How can a small helical protein recognize a surface that is mostly polar? The site on the bacterial Bifunctional AAC combines acidic side chains, glutamine-rich loops and scattered nonpolar patches, and any polar group a binder covers there must trade water for a new partner. Nothing here has been measured: structures and outcomes alike are computed predictions.

Target sequence: MDIIKTHHITLFGKTDKYDIVLKPLNDGHLPLLYKWCADPEVLYWTEGGEDTNLSYDKETVHAIYGGVSQNAYCFLIEANGVPIGEGWLQKMNLPEILAMYPKTFDVRRIDMSIGEKDYWNHGIGSQFVHMLVEFAFINEHVDVLHCICGDYNKRSQRVFEKNGFTLTQMDEPTQPQEEQLEYHYVLTAPEYFEQK

Starting binder sequence: SEEEELYEIAAQFDSEAISVVMRDYSRFMDSVRRGDLKQARHDYRLTVTVTKKILSHLFLSDPKVDLLQRVLDQVDEQLEALQELHRRLNQ

The two are predicted to dock like this:
Amino acid sequence: MDIIKTHHITLFGKTDKYDIVLKPLNDGHLPLLYKWCADPEVLYWTEGGEDTNLSYDKETVHAIYGGVSQNAYCFLIEANGVPIGEGWLQKMNLPEILAMYPKTFDVRRIDMSIGEKDYWNHGIGSQFVHMLVEFAFINEHVDVLHCICGDYNKRSQRVFEKNGFTLTQMDEPTQPQEEQLEYHYVLTAPEYFEQK
Amino acid sequence: SEEEELYEIAAQFDSEAISVVMRDYSRFMDSVRRGDLKQARHDYRLTVTVTKKILSHLFLSDPKVDLLQRVLDQVDEQLEALQELHRRLNQ
Repeated sequence: MDIIKTHHITLFGKTDKYDIVLKPLNDGHLPLLYKWCADPEVLYWTEGGEDTNLSYDKETVHAIYGGVSQNAYCFLIEANGVPIGEGWLQKMNLPEILAMYPKTFDVRRIDMSIGEKDYWNHGIGSQFVHMLVEFAFINEHVDVLHCICGDYNKRSQRVFEKNGFTLTQMDEPTQPQEEQLEYHYVLTAPEYFEQK
Repeated sequence: SEEEELYEIAAQFDSEAISVVMRDYSRFMDSVRRGDLKQARHDYRLTVTVTKKILSHLFLSDPKVDLLQRVLDQVDEQLEALQELHRRLNQ
């Protein structure tokens, strides 16, 4: 029985220096996920912001990716044929966010992690979001992309801003012991098509 | 106790995600019982981060949601109590 529910979508793009391919994530990529998720520096940007040195073990990786793949297109990111990260386009399931939109709206979120540190700060994250934004609005006919990142995560904030997202909300953490604000970035289908 | 009740409920699920959360929760509770504030804060962050990630992938109708929310409530309560104890001992 496969842990990761895979799909058949492959997306092609480029930066100035790299050919970017987004491939369906599958169980063959688990060793890469183990490597990236065990590294506290990688997790700092996606999960942290505090100096807690988080690291996920294999069972945690299985639980996370097995779960998210049920409601998302999960991708492996390749730069010039080298696997360097992963990310996904996920159905929004948070009721407080869904309540902000008509019930007929298709609302999704984008999350990503570049696991190979040598590939950080080369525009790959921005290109990944660009490719998923296009796929979401053009191919999937999504109504809204509603994304969330921590206030500490300046990299993701810049990536969303460069891709036309608007910061709409800054929430206090839902757990009282957490210190980081949650920033909400939104791009609607009308906004996307106005910019094209 | 609430902790014992949560383990009993968790045992009703055949779920790798629940097993992971309860293992992290158990480790956090062990750190609290030892009075190890530094380790308890680390274990808290791991438990919350993983539990929230799993919650974000579930529909609200999923029977696991109530258990996971209760884990989050418990780790908040227990960490606050430990922090208060440390503040009193350091006055």

## Trial 1: T49S

T49S scores above the starting design. In the binder's third helix, threonine rests against the target's E47, whereas serine hydrogen-bonds to both E47 and Y56. Losing the methyl group probably frees the hydroxyl to reach these partners. S49 is carried forward.

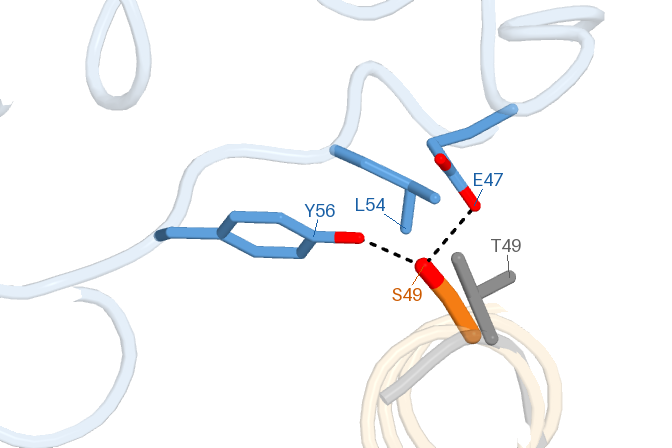
T49S beside the target's E47, L54 and Y56, with the old side chain gray, the new one orange and target residues blue. These views use one predicted model apiece and draw its polar contacts as dashes; the text follows the consensus of the predictions, so the two can differ.

## Trial 2: S49W/L72Q

S49W/L72Q ranks far lower than the best design so far. The complex cannot be modelled reliably, so the new contacts are unknown. Tryptophan may be too bulky for serine's place by the target's E47 and Y56, but the fourth helix also loses a leucine lying against the target's Q175. Both mutations are dropped.

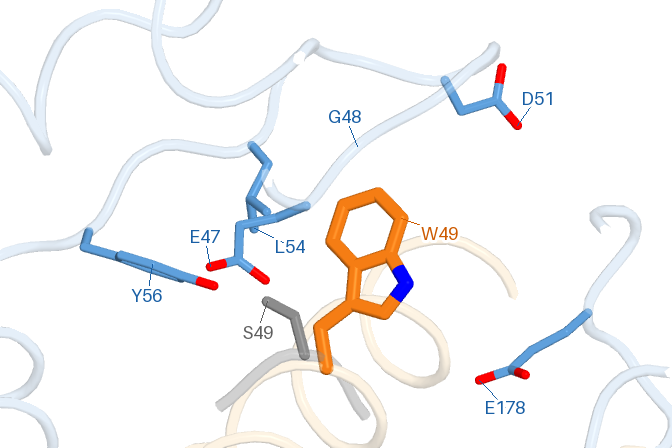
S49W with the target's E47, L54, Y56 and nearby residues.

## Trial 3: R45N/H57Q

R45N/H57Q scores about level with the best design so far and is not kept. In the third helix, asparagine gives up arginine's hydrogen bond to the target's E47 backbone. Glutamine retains histidine's contacts and adds hydrogen bonds to the target's backbone at I64 and V68. Loss and gain may cancel.

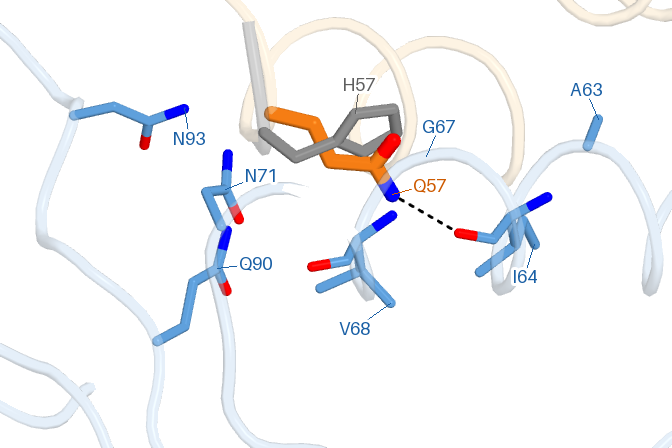
H57Q with the target's I64, G67, V68 and N71.

## Trial 4: S19A

S19A has no clear predicted effect and is set aside. Neither residue at this second-helix position makes a lasting contact with the target, which may explain the indifference.

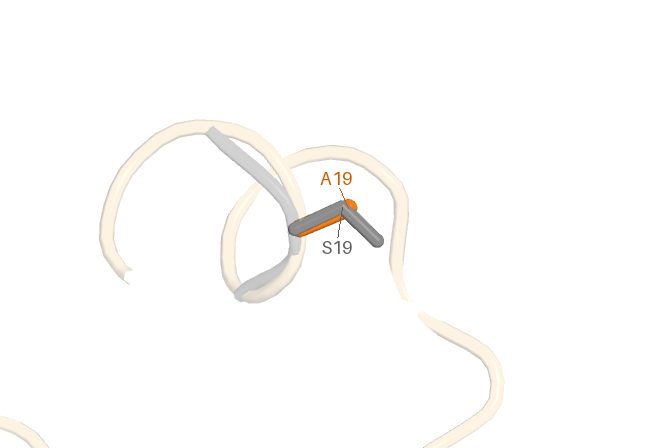
S19A, with no target residue close enough to draw.

## Trial 5: V48S/F59L

V48S/F59L is expected to hurt and is discarded. In the third helix, serine replaces valine's nonpolar contact with a hydrogen bond to the target's Q175, and the binder's K52 switches from the target's T174 to Q175. In the following loop, leucine loses phenylalanine's faint contact with the target's N71. New hydrogen bonds need not bring a net gain.

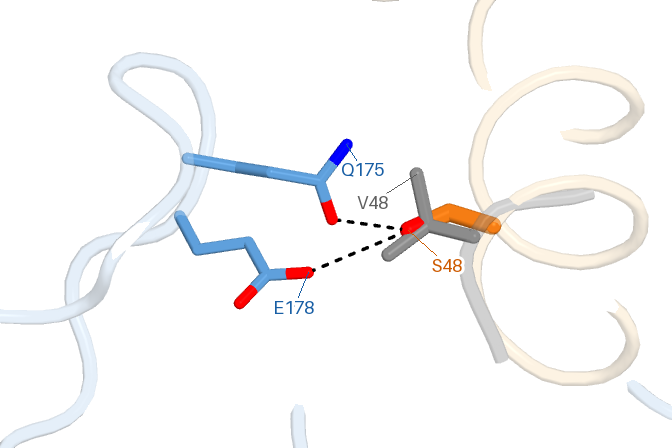
V48S with the target's Q175 and E178.

## Trial 6: L72E

L72E scores below the best design so far, so leucine stays. Leucine lies against the target's Q175 and hydrogen-bonds to it through the backbone, while glutamate only grazes it. The salt bridge from the binder's K52 to the target's E178 also disappears. A nonpolar side chain seems better suited to supporting this target loop.

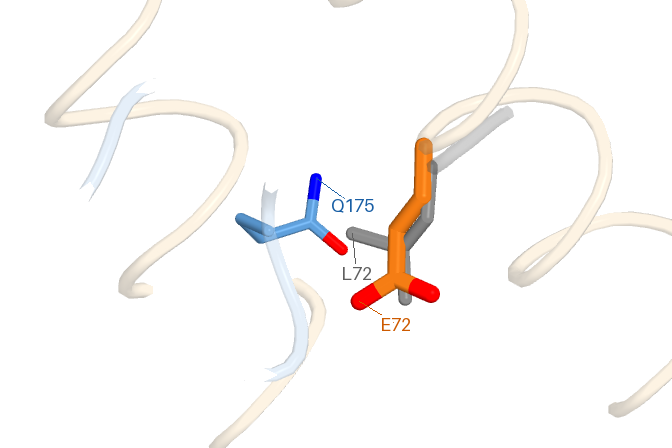
L72E with the target's Q175.

## Trial 7: K52N/Q83T

The predicted effect of K52N/Q83T is negative, and neither is kept. From the third helix, lysine hydrogen-bonds to the target's T174, lies along Q175 and pairs with E178; asparagine merely brushes Q175. In the fourth helix, threonine loses glutamine's hydrogen bond to the target's Q177. Both replacements probably lack reach, though their effects cannot be separated.

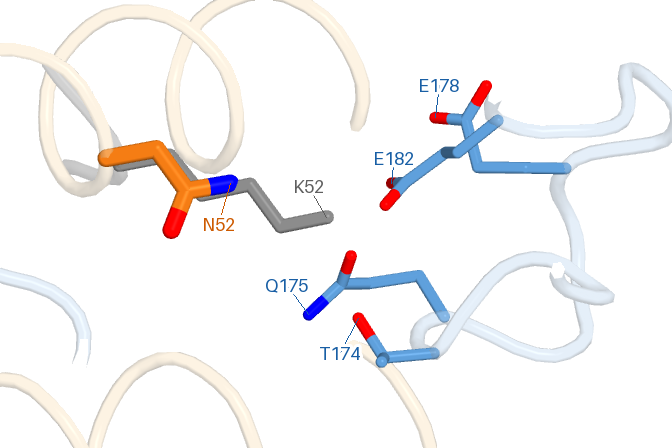
K52N with the target's T174, Q175, E178 and E182.

## Trial 8: Y44L/K52I

Y44L/K52I is far inferior by the score and is dropped. In the third helix, leucine keeps little of tyrosine's contact with the target's Q177. Isoleucine touches the target's Q175 and E178 but cannot supply lysine's salt bridge or hydrogen bond. The missing charge is a plausible cause, although the lost ring may matter too.

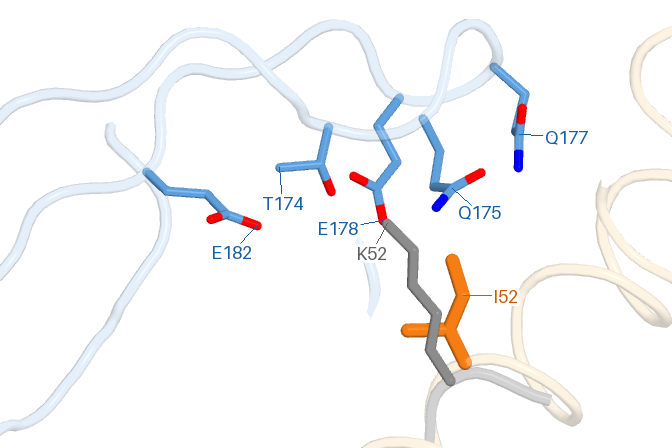
K52I with the target's T174, Q175, Q177 and E178.

## Trial 9: L60I/L72V

L60I/L72V ranks about the same as the best design so far and is not adopted. The loop isoleucine draws away from the target's P95. Valine loses the backbone hydrogen bond to the target's Q175 but, unlike glutamate, still nestles against that residue, suggesting that nonpolar contact is what position 72 needs.

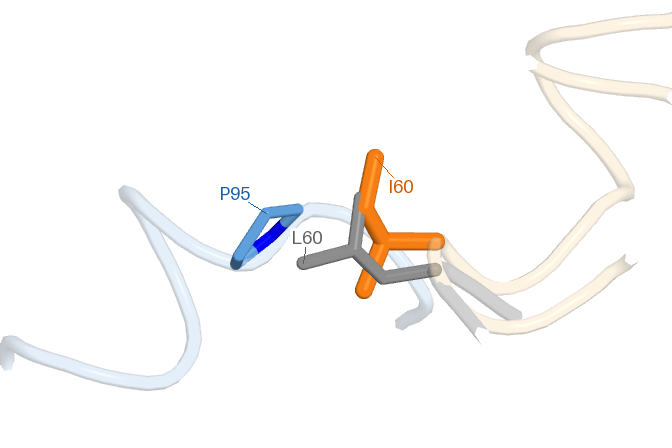
L60I with the target's P95.

## Trial 10: V50T

V50T ranks lower, and valine is retained. This third-helix valine sits against the target's Y56 and T60, which threonine hardly reaches. The side chains are similar in shape, so the likely cost is placing a hydroxyl where a methyl group met nonpolar surface.

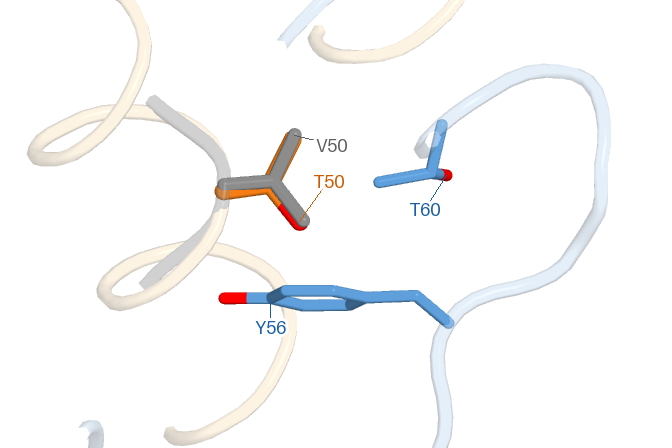
V50T with the target's Y56 and T60.

## Trial 11: R27N

R27N leaves the score essentially unchanged and is not kept. Neither side chain engages the target consistently from this part of the second helix, so the charge appears dispensable.

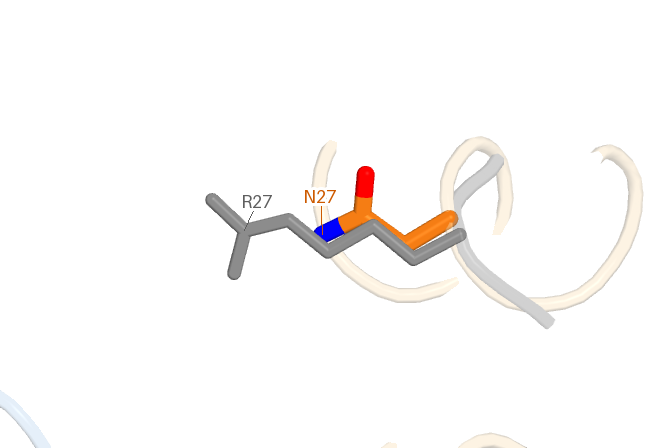
R27N, with no target residue near enough to show.

## Trial 12: R23H/L72S

R23H/L72S scores far below the best design so far and is discarded. In the second helix, arginine forms a salt bridge with the target's D57 and a hydrogen bond with T60; the shorter, mostly neutral histidine makes neither. Serine at 72 all but loses the target's Q175. Either loss, or both, could be responsible.

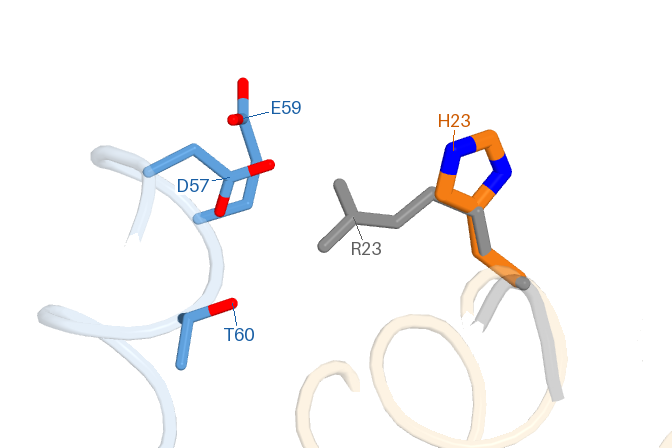
R23H with the target's D57, E59 and T60.

## Trial 13: S56R

The predicted effect of S56R is neutral, so serine stays. Near the end of the third helix, arginine preserves the backbone hydrogen bonds to the target's Q90 and N93. It gains a salt bridge with the target's D111 but also presses against the positive R109, and repulsion may offset attraction.

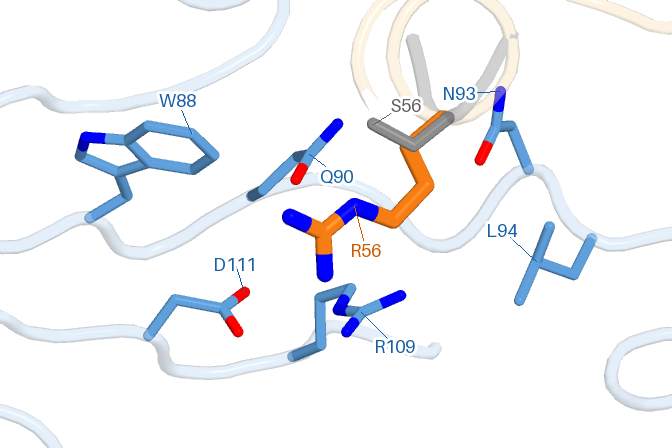
S56R with the target's Q90, N93, R109 and D111.

## Trial 14: H42N/S56H

H42N/S56H is superior by the score, and both mutations are carried forward. In the third helix, asparagine loses histidine's hydrogen bond to the target's T52 backbone. The backbone at 56 now bonds to the target's N93 and R109 instead of Q90 and N93. Elsewhere, the binder's E16 meets the target's H62 and A63, suggesting a small shift in seating. This trial alone cannot assign the credit.

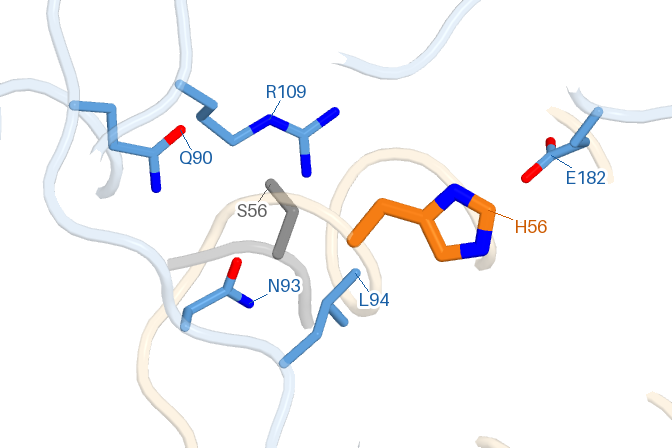
S56H with the target's Q90, N93, L94 and R109.

## Trial 15: V50A

V50A is expected to hurt greatly and is not kept. Alanine scarcely reaches the target's Y56 and T60, against which valine fits. Together with the threonine result, this suggests that the position needs both bulk and nonpolar character.

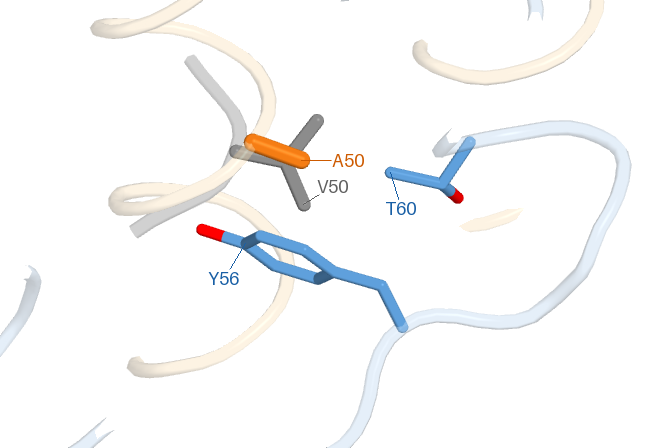
V50A with the target's Y56 and T60.

## Trial 16: H56S

H56S ranks far lower, so histidine remains. The backbone bond returns from the target's R109 to Q90, and the binder's E16 leaves the target's H62 and A63. Because N42 is still present, this reversal isolates H56 as important in this design. Its ring may favor a better seating, though the backbone contacts do not show how.

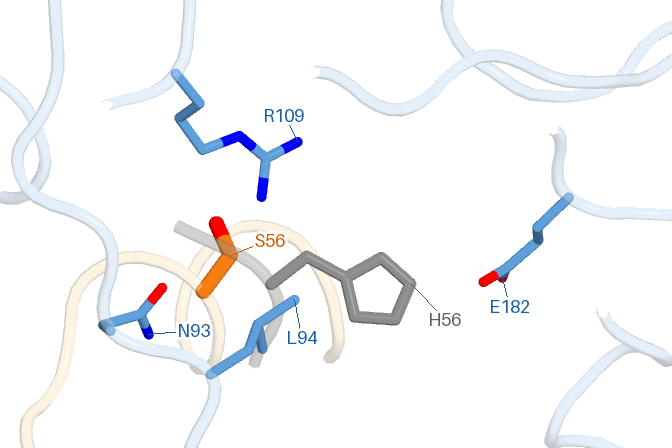
H56S with the target's N93, L94, R109 and E182.

## Trial 17: L79A/E80D

The predicted effect of L79A/E80D is strongly negative, and the pair is dropped. In the fourth helix, alanine still touches the target's Q177 as leucine does, and aspartate turns glutamate's glancing contact with it into a hydrogen bond. These local changes do not explain the fall, though the binder's distant H56 also loses its backbone bond to the target's R109.

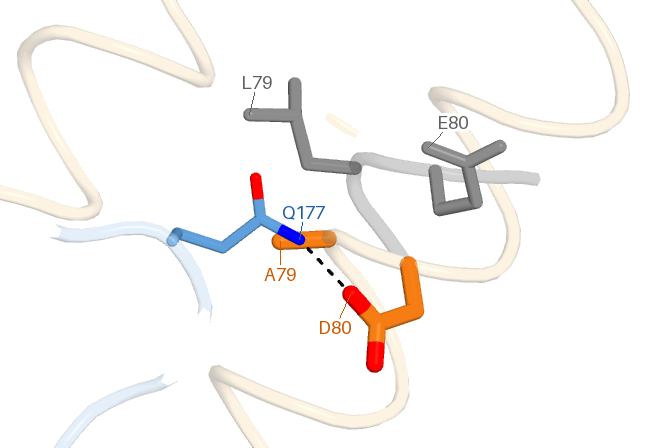
L79A/E80D with the target's Q177.

## Trial 18: H56E/D76E

H56E/D76E scores far below the best design so far and is not kept. In the fourth helix, E76 retains aspartate's contacts with the target's Q175 and P176 and extends to Q177. E56, like serine, bonds through its backbone to the target's Q90 rather than R109. Given the serine result, losing histidine is the likelier cause, but D76E is never tested alone.

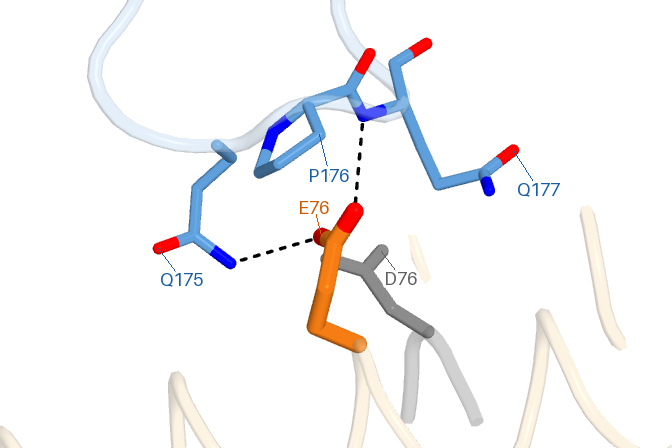
D76E with the target's Q175, P176 and Q177.

## What the target asks of a binder

The best design overall carries H42N/T49S/S56H. It ranks far higher than the start, and its interface is predicted with confidence.

Final binder sequence: SEEEELYEIAAQFDSEAISVVMRDYSRFMDSVRRGDLKQARNDYRLTVSVTKKILHHLFLSDPKVDLLQRVLDQVDEQLEALQELHRRLNQ

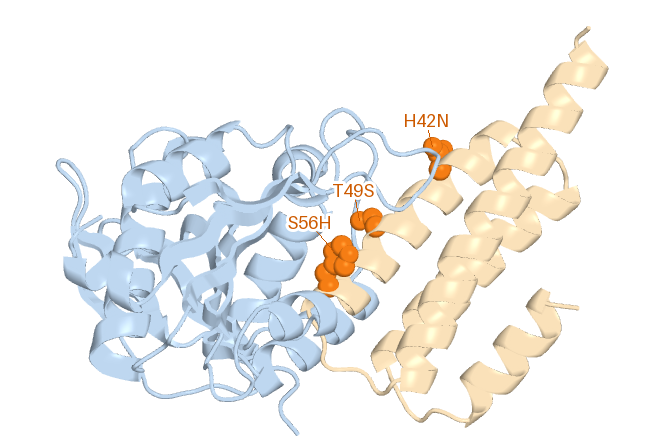
The final complex, with the target pale blue, the binder pale orange and the side chains that differ from the start as orange spheres.

The predictions favor serine at binder position 49, hydrogen-bonding to the target's E47 and Y56, next to valine at 50, covering the target's Y56 and T60. They favor histidine at 56, by the target's N93 and R109, and a nonpolar residue at 72, against the target's Q175.

Long, positive side chains appear to suit the acidic spots. The binder's R23 pairs with the target's D57 and E59, its K52 with E178, and its K53 with E47. The binder's Y44, D76, L79 and Q83 line the target's Q175 to Q177 loop. These assignments are less certain, since each residue is changed only alongside another or not at all.

The predictions disfavor shrinking position 50 or making it polar, putting an acid at 72, and returning 56 to serine. More tentatively, they argue against a bulky residue at 49 and against removing the charge at 23 or 52.